The target is the PTS system mannose-specific EIIAB component from Clostridia, possibly a single domain of it.

Target sequence: MLKIVRLDDRLVHGQLINNWCTYEDVTEIIVVNKEVAENDIRKTFIELSVPEDIKIIFCDTLKALELYEEECEYEDVIMVFGNPFEVLEFIEGGVKIKSLNLGGMSFKKDKEKINTNLYLDDKEIEALKKIADSGVEIEIRILPTDKKTEFFNTLKARRR

Starting binder sequence: GPVEELEKLVEGKPELLVEFIVEMVRDKFEDEGEGMDVDETVDTVSKIIIRLIEKGIINIKEPEKAFKLVREIVEEVYEEMKRANQ

In silico complex, binder last:
Amino acid sequence: MLKIVRLDDRLVHGQLINNWCTYEDVTEIIVVNKEVAENDIRKTFIELSVPEDIKIIFCDTLKALELYEEECEYEDVIMVFGNPFEVLEFIEGGVKIKSLNLGGMSFKKDKEKINTNLYLDDKEIEALKKIADSGVEIEIRILPTDKKTEFFNTLKARRR
Amino acid sequence: GPVEELEKLVEGKPELLVEFIVEMVRDKFEDEGEGMDVDETVDTVSKIIIRLIEKGIINIKEPEKAFKLVREIVEEVYEEMKRANQ
């Protein structure tokens, strides 16, 4: 079962993904990021950060659509994306999800600060709007035990 | 400096390795601040390098010198982040 779809531009760092895996009783992480899928150093680091009993797969979006059909029937899965454009591609490929977890988008010059952990430019916000328009809840939590807040309500309040 | 020196000792992907080391230290500092454990960070980077060698992804000339340079890079990035945080 696809338990969580998470957006975090640091993908798997620190203990954050492990907390999500424990909370949702997840057995598999699928890291959907083309740049990382082609980077053996980055993959090696991420593999060392995950407990040995958690299966981890690195792929691009096209492969993620295939793995959705193949893995989520037999495994309880978290998919982690590094940018909202790949999430939008995944959804446009025909996968229906109920919710997208916004975990973090790092500071970068010319990005709008939404909160301490979320910096987004206009193109990224547009992609999130398209995702939400397809019926997906866009919710903000760093940890699974944090209070859930809705992204577009947060954006509207910030811009006032 | 230690970045260029380490790159000369690495066969395979020298620039990607150094870029990764710098990014990892910065990310760890962002999470832990000035309380970041520098020795633990050096150990983590060293384990990654050893695993990369085991997988045949990189090779290192003069390993003792290379790991000293890894420590120098970690310490240099930590001090840069500390100064920027003040």

All structures and outcomes described here are computed predictions, and no binding has been measured.

## Trial 1: E7I

E7, in the binder's first helix, has no lasting contact with the target. Replacing it with isoleucine is predicted to be neutral. I7 makes no lasting contact either, so the site is probably too remote for its charge to matter. The starting sequence remains the working design.

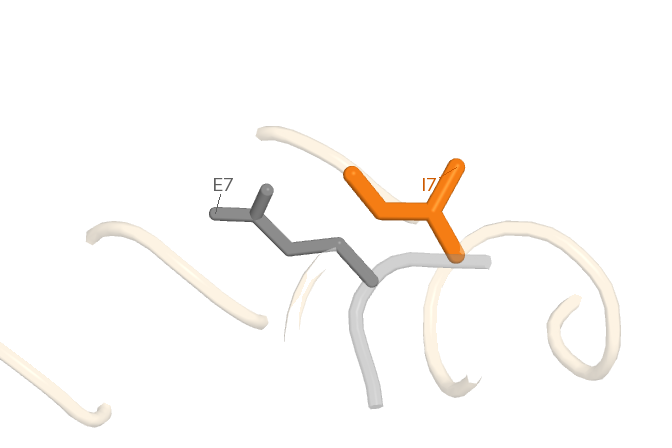
E7I, with no target residue near enough to draw; close-ups show the old side chain in gray, the new one in orange and target residues in blue. The close-ups each come from a single predicted structure, whose polar contacts are dashed; the discussion ignores those that don't recur across predictions.

## Trial 2: E30T

E30, in the binder's second helix, forms a salt bridge with R10 in a target loop. E30T scores level with the working design and is not kept. Threonine loses touch with the target, but the binder's D27 and D31 also pair with R10 in the working design, which may make this bridge dispensable.

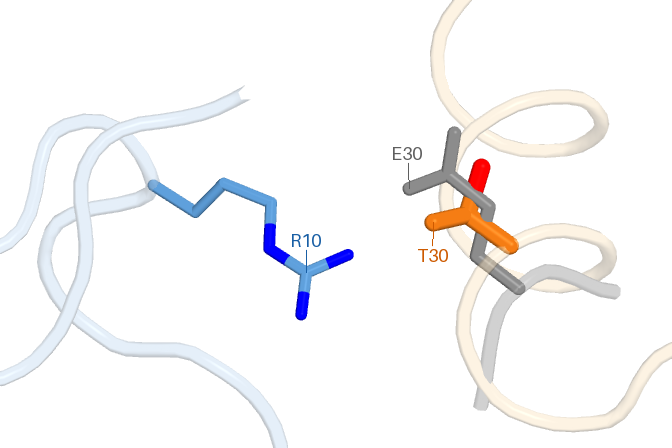
E30T beside the target's R10.

## Trial 3: L52F

L52, in the binder's third helix, rests against I41 and T44 on a target helix. Phenylalanine here comes out far behind in the prediction and is dropped. The binder can no longer be placed reliably, so the new contacts are unknown. A rigid ring may be too bulky for the space that leucine fills.

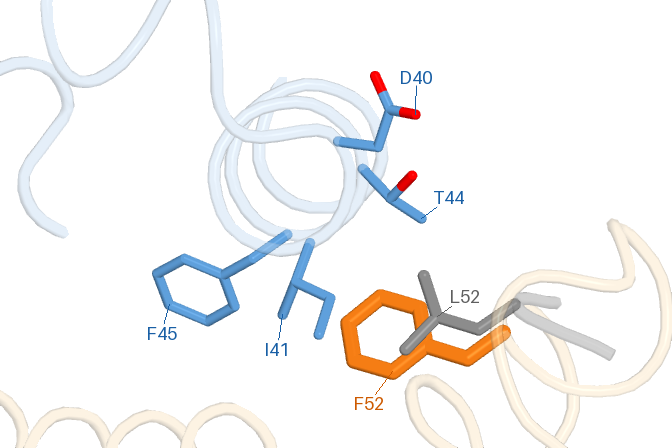
L52F with the target's D40, I41, T44 and F45.

## Trial 4: D31S

The binder's D31 lies a helical turn beyond D27 and also pairs with the target's R10. D31S is disfavored by the calculation and is not kept. The binding mode becomes uncertain, leaving no contacts to interpret. Removing a negative charge presumably costs more here than at position 30, although both acids reach the same arginine.

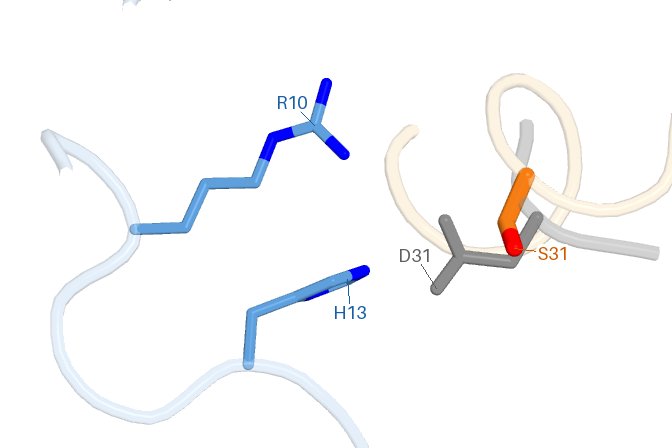
D31S with the target's R10 and H13.

## Trial 5: F20E

F20, in the binder's second helix, lies against the target's hydrophobic I41 and F45. The mutation to glutamate is expected to enhance affinity, and it enters the working design.

E20 retains those contacts and also reaches the target's R42, forming a salt bridge. The binder's K13 and L16 now touch I41, and its L17 touches F45. Meanwhile, binder K13 loses its bridge to target D40, and binder D31 its bridge to target R10. Glutamate probably suits this spot because its methylene groups can cover nonpolar surface while its carboxylate meets the arginine alongside.

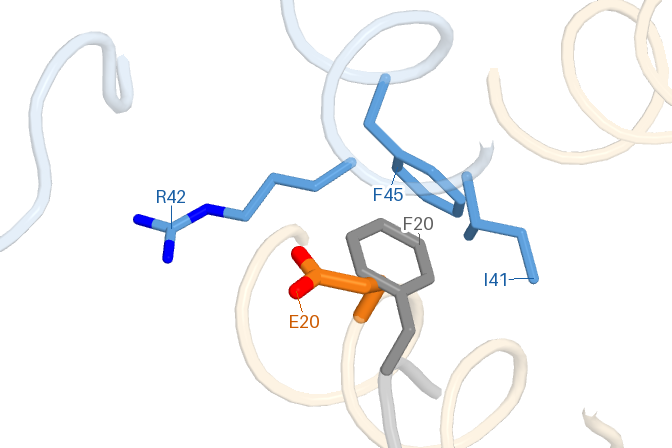
F20E with the target's I41, R42 and F45.

## Trial 6: E23R

In the working design, E23 of the binder's second helix forms a salt bridge with the target's R10. E23R comes out ahead in the prediction and is carried forward.

R23 lies against the target's R42, bringing like charges close together. The binder's D27 gains a backbone hydrogen bond with target R10, D31 recovers its bridge to R10, and binder I48 reaches target T44. The binder's L16, D27 and D31 lose their packing against the target's I41, H13 and G14, respectively. Arginines can stack despite their charge, but the benefit may instead come from the rearrangement around R10.

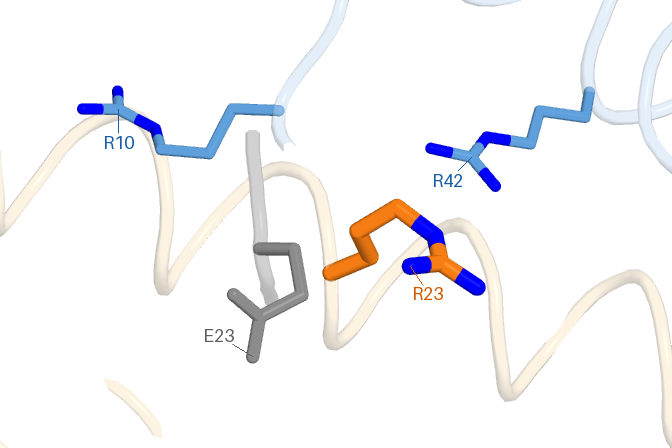
E23R with the target's R10 and R42.

## Trial 7: K55Q

K55, in the binder's third helix, hydrogen-bonds to the target's T44 and forms a salt bridge with its E47. The prediction is essentially unchanged by K55Q, so lysine stays. Glutamine preserves the hydrogen bond without the bridge, suggesting that the charge pair contributes little.

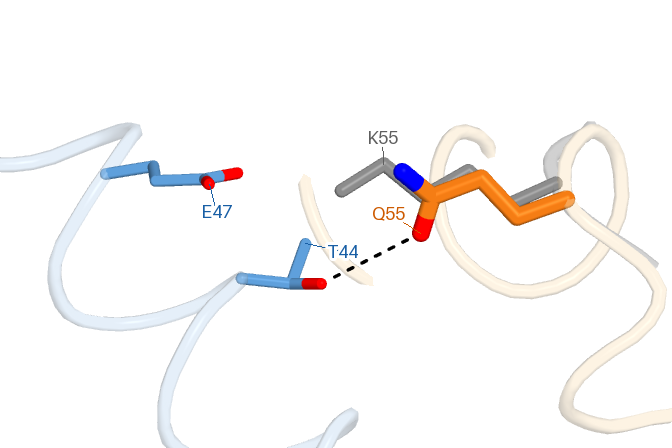
K55Q with the target's T44 and E47.

## Trial 8: E20S

The binder's E20 spans the target's I41, R42 and F45 and pairs with the charge of R42. Serine in its place scores below the working design and is set aside. S20 touches only F45, and it is probably too short to replace either the wider packing or the polar contact.

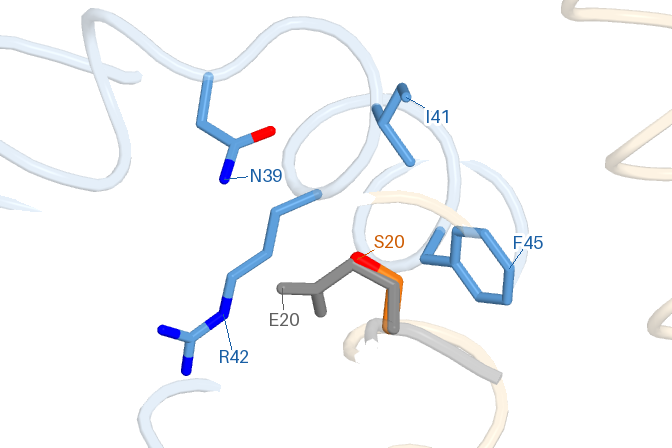
E20S with the target's N39, I41, R42 and F45.

## Trial 9: E20K

E20K reverses the charge of the same binder residue, the partner of the target's R42. The mutation is expected to reduce affinity sharply and is not kept.

K20 touches the target's R42 and F45 but not I41, and the binder's R23 loses contact with R42. New contacts elsewhere, including binder L16 and I57 against target I41, do not compensate. The likely cause is repulsion from R42 in place of attraction.

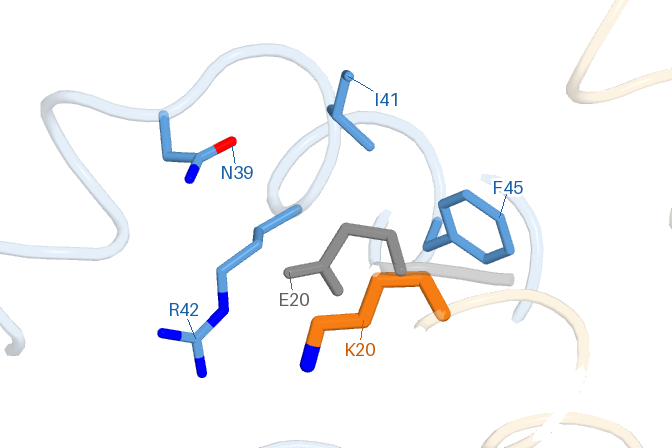
E20K with the target's N39, I41, R42 and F45.

## Trial 10: E30D

E30D shortens the binder acid that bridges to the target's R10 by one methylene group. It is predicted to be neutral, and glutamate is retained. D30 only grazes R10. As with threonine, the bridge disappears at no apparent cost, which again suggests that it is redundant.

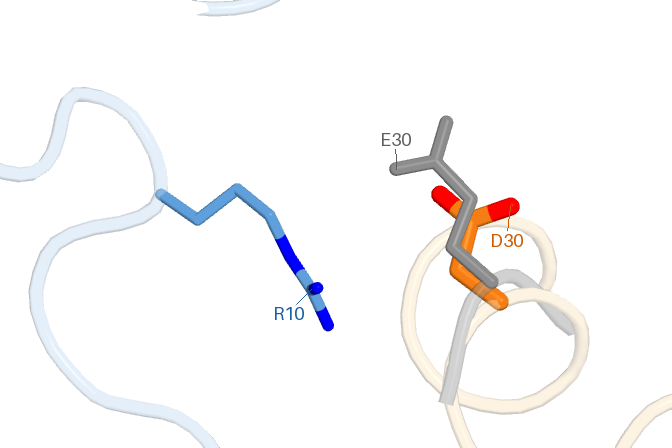
E30D beside the target's R10.

## Trial 11: E20I

E20I puts a branched hydrocarbon where the binder's glutamate meets the target's I41, R42 and F45. The calculation strongly disfavors it, and E20 stays. No dependable arrangement of the complex emerges. Isoleucine offers R42 no polar partner and may also fit poorly, though there are no contacts to confirm either idea.

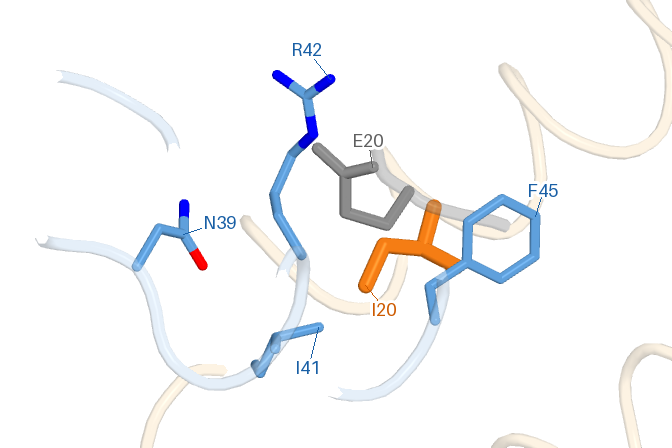
E20I with the target's N39, I41, R42 and F45.

## Trial 12: K55E

K55E reverses the charge of the binder lysine that contacts the target's T44 and E47. It scores about the same as the working design and is not adopted. E55 holds no persistent contact with the target, so even the hydrogen bond that glutamine preserved appears optional.

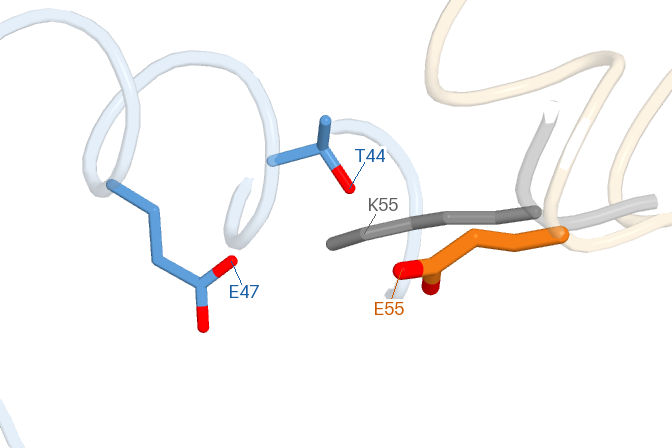
K55E with the target's T44 and E47.

## Trial 13: L52F

L52F returns, now in a binder carrying F20E/E23R, where L52 still sits against the target's I41 and T44. The mutation is predicted to be strongly deleterious and is discarded. Once more the binder's position is unresolved. The same result in both backgrounds supports the inference that this site has little room for a ring.

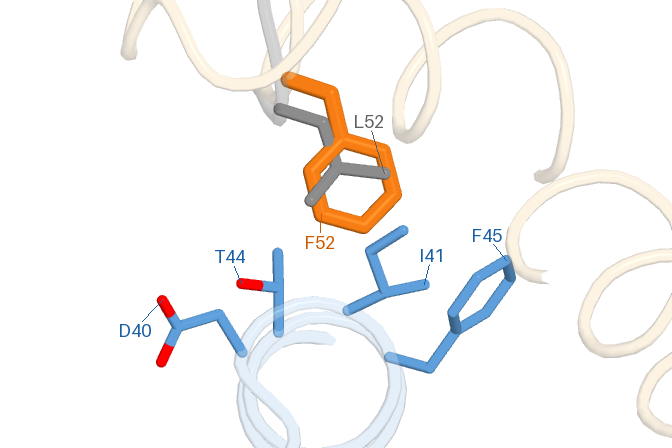
L52F with the target's D40, I41, T44 and F45.

## Trial 14: M24Y

M24, in the binder's second helix, leans on the target's F45. Tyrosine here is predicted to be beneficial and joins the working design.

Y24 keeps the contact with F45, while the binder's L17 loses its own. The binder's L16 settles against the target's N39 and I41, and binder E20 gains a hydrogen bond to N39. An aromatic ring may complement F45 better than methionine does, although the neighboring adjustments could share the credit.

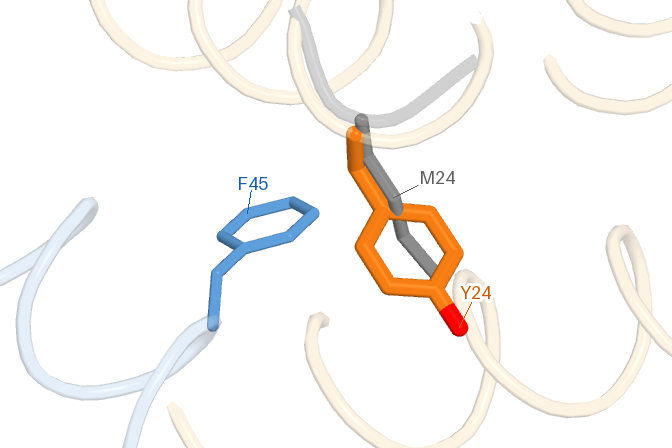
M24Y beside the target's F45.

## Trial 15: D31K

The binder's D31 now bridges to the target's R10 and hydrogen-bonds to the backbone of its G14. D31K scores far below the working design and is not kept.

K31 merely brushes the target's H13 and G14, and the binder's D27 loses both its salt bridge and its backbone hydrogen bond with R10. Taken with D31S, this suggests that an acid here helps secure the target loop, and that a positive charge also unsettles the neighboring contacts.

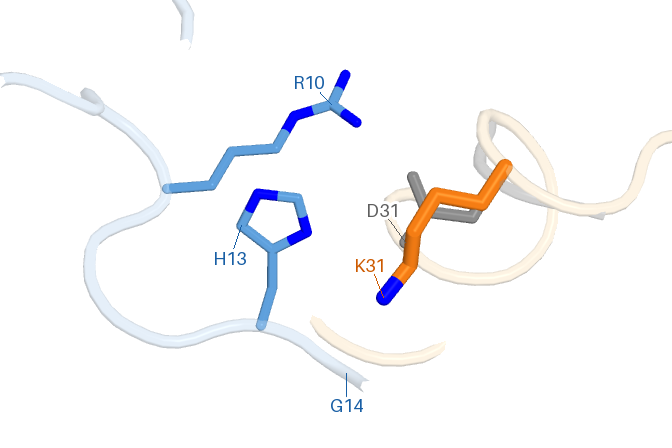
D31K with the target's R10, H13 and G14, with the old binder superposed on the new pose.

## Trial 16: E20S

E20S is tested with Y24 in place. In this background the binder's E20 hydrogen-bonds to the target's N39 and lies against I41, R42 and F45, though without the salt bridge. Serine comes out behind in the prediction, so glutamate stays.

S20 again touches only F45. The binder's D31 gains a hydrogen bond to target H13 and binder I57 reaches target I41, but these apparently cannot offset the lost reach at position 20.

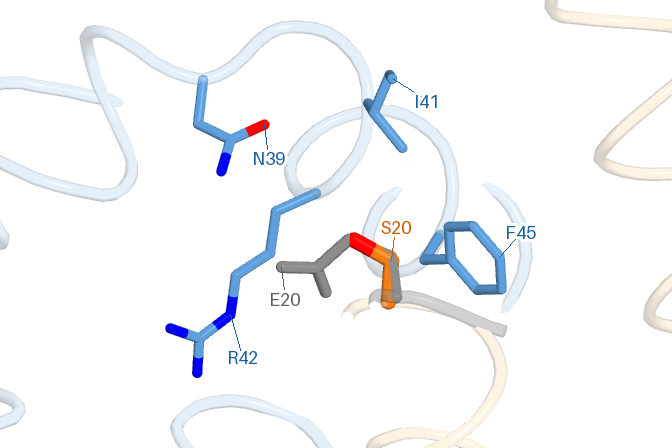
E20S in the Y24 background, with the target's N39, I41, R42 and F45.

## Trial 17: E20M

E20M puts an uncharged side chain of similar length against the target's N39, I41, R42 and F45. It is expected to reduce affinity greatly and is dropped.

M20 preserves the packing against I41, R42 and F45 but lacks the hydrogen bond to N39. Also gone are the contacts of binder L16 with target N39 and binder R23 with target R42, and the backbone hydrogen bond between binder D27 and target R10. Packing alone seems insufficient: across all the variants at position 20, the likely advantage of glutamate is its combination of reach and an acidic tip.

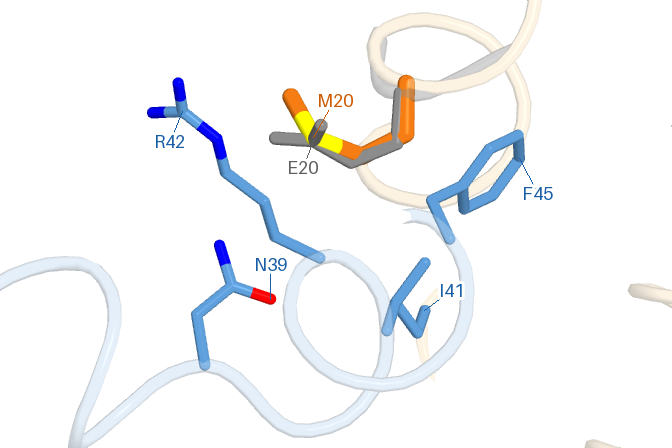
E20M with the target's N39, I41, R42 and F45.

## Trial 18: I48W

I48, in the binder's third helix, nestles against the target's T44, F45 and L48. I48W is disfavored by the calculation, and isoleucine is retained. W48 keeps those contacts and adds both packing against the target's I41 and a hydrogen bond to its backbone. The contacts do not explain the decline, although strain from the large ring is possible.

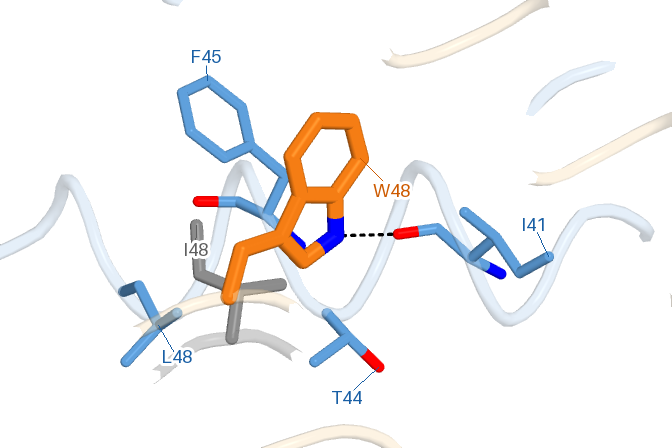
I48W with the target's I41, T44, F45 and L48.

## The resulting design

The best design carries F20E/E23R/M24Y. It comes out far ahead of the starting binder in the prediction, and its interface is modelled with confidence.

Final binder sequence: GPVEELEKLVEGKPELLVEEIVRYVRDKFEDEGEGMDVDETVDTVSKIIIRLIEKGIINIKEPEKAFKLVREIVEEVYEEMKRANQ

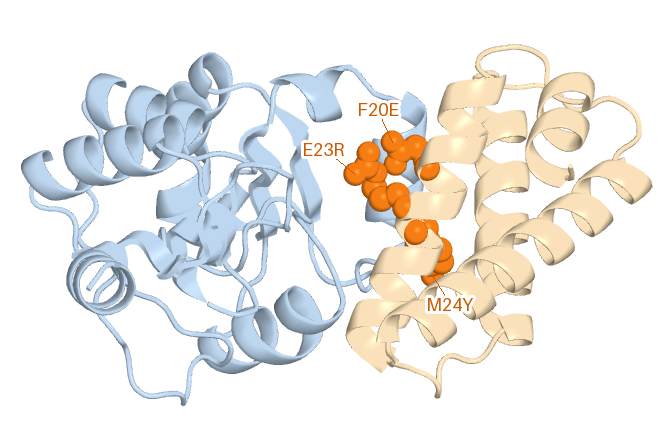
The final complex, with the target in pale blue, the binder in pale orange and the side chains that differ from the start as orange spheres.

## What the predictions favor

The main surface to cover is the target helix bearing I41, T44, F45 and L48. The predictions favor aliphatic side chains of moderate size at binder positions 48 and 52, where tryptophan and phenylalanine, respectively, are best avoided. At position 24, facing target F45, tyrosine is preferred to methionine. The binder's K13, L16, L17, I21, R51 and I57 complete the packing along this helix but were not varied.

Beside the target's N39 and R42, the calculation favors glutamate at binder position 20 over every short, hydrophobic or positive alternative tried. Arginine is preferred to glutamate at position 23, despite the like charge on R42.

At the target loop holding R10 and G14, the predictions favor aspartate at binder position 31, with serine and especially lysine to be avoided. The binder's D27 also engages R10, though it was not tested directly. Binder positions 7, 30 and 55 tolerate the mutations tried, even though those at 30 and 55 remove a salt bridge, so a charge pair in the model is not by itself a reason to preserve a residue.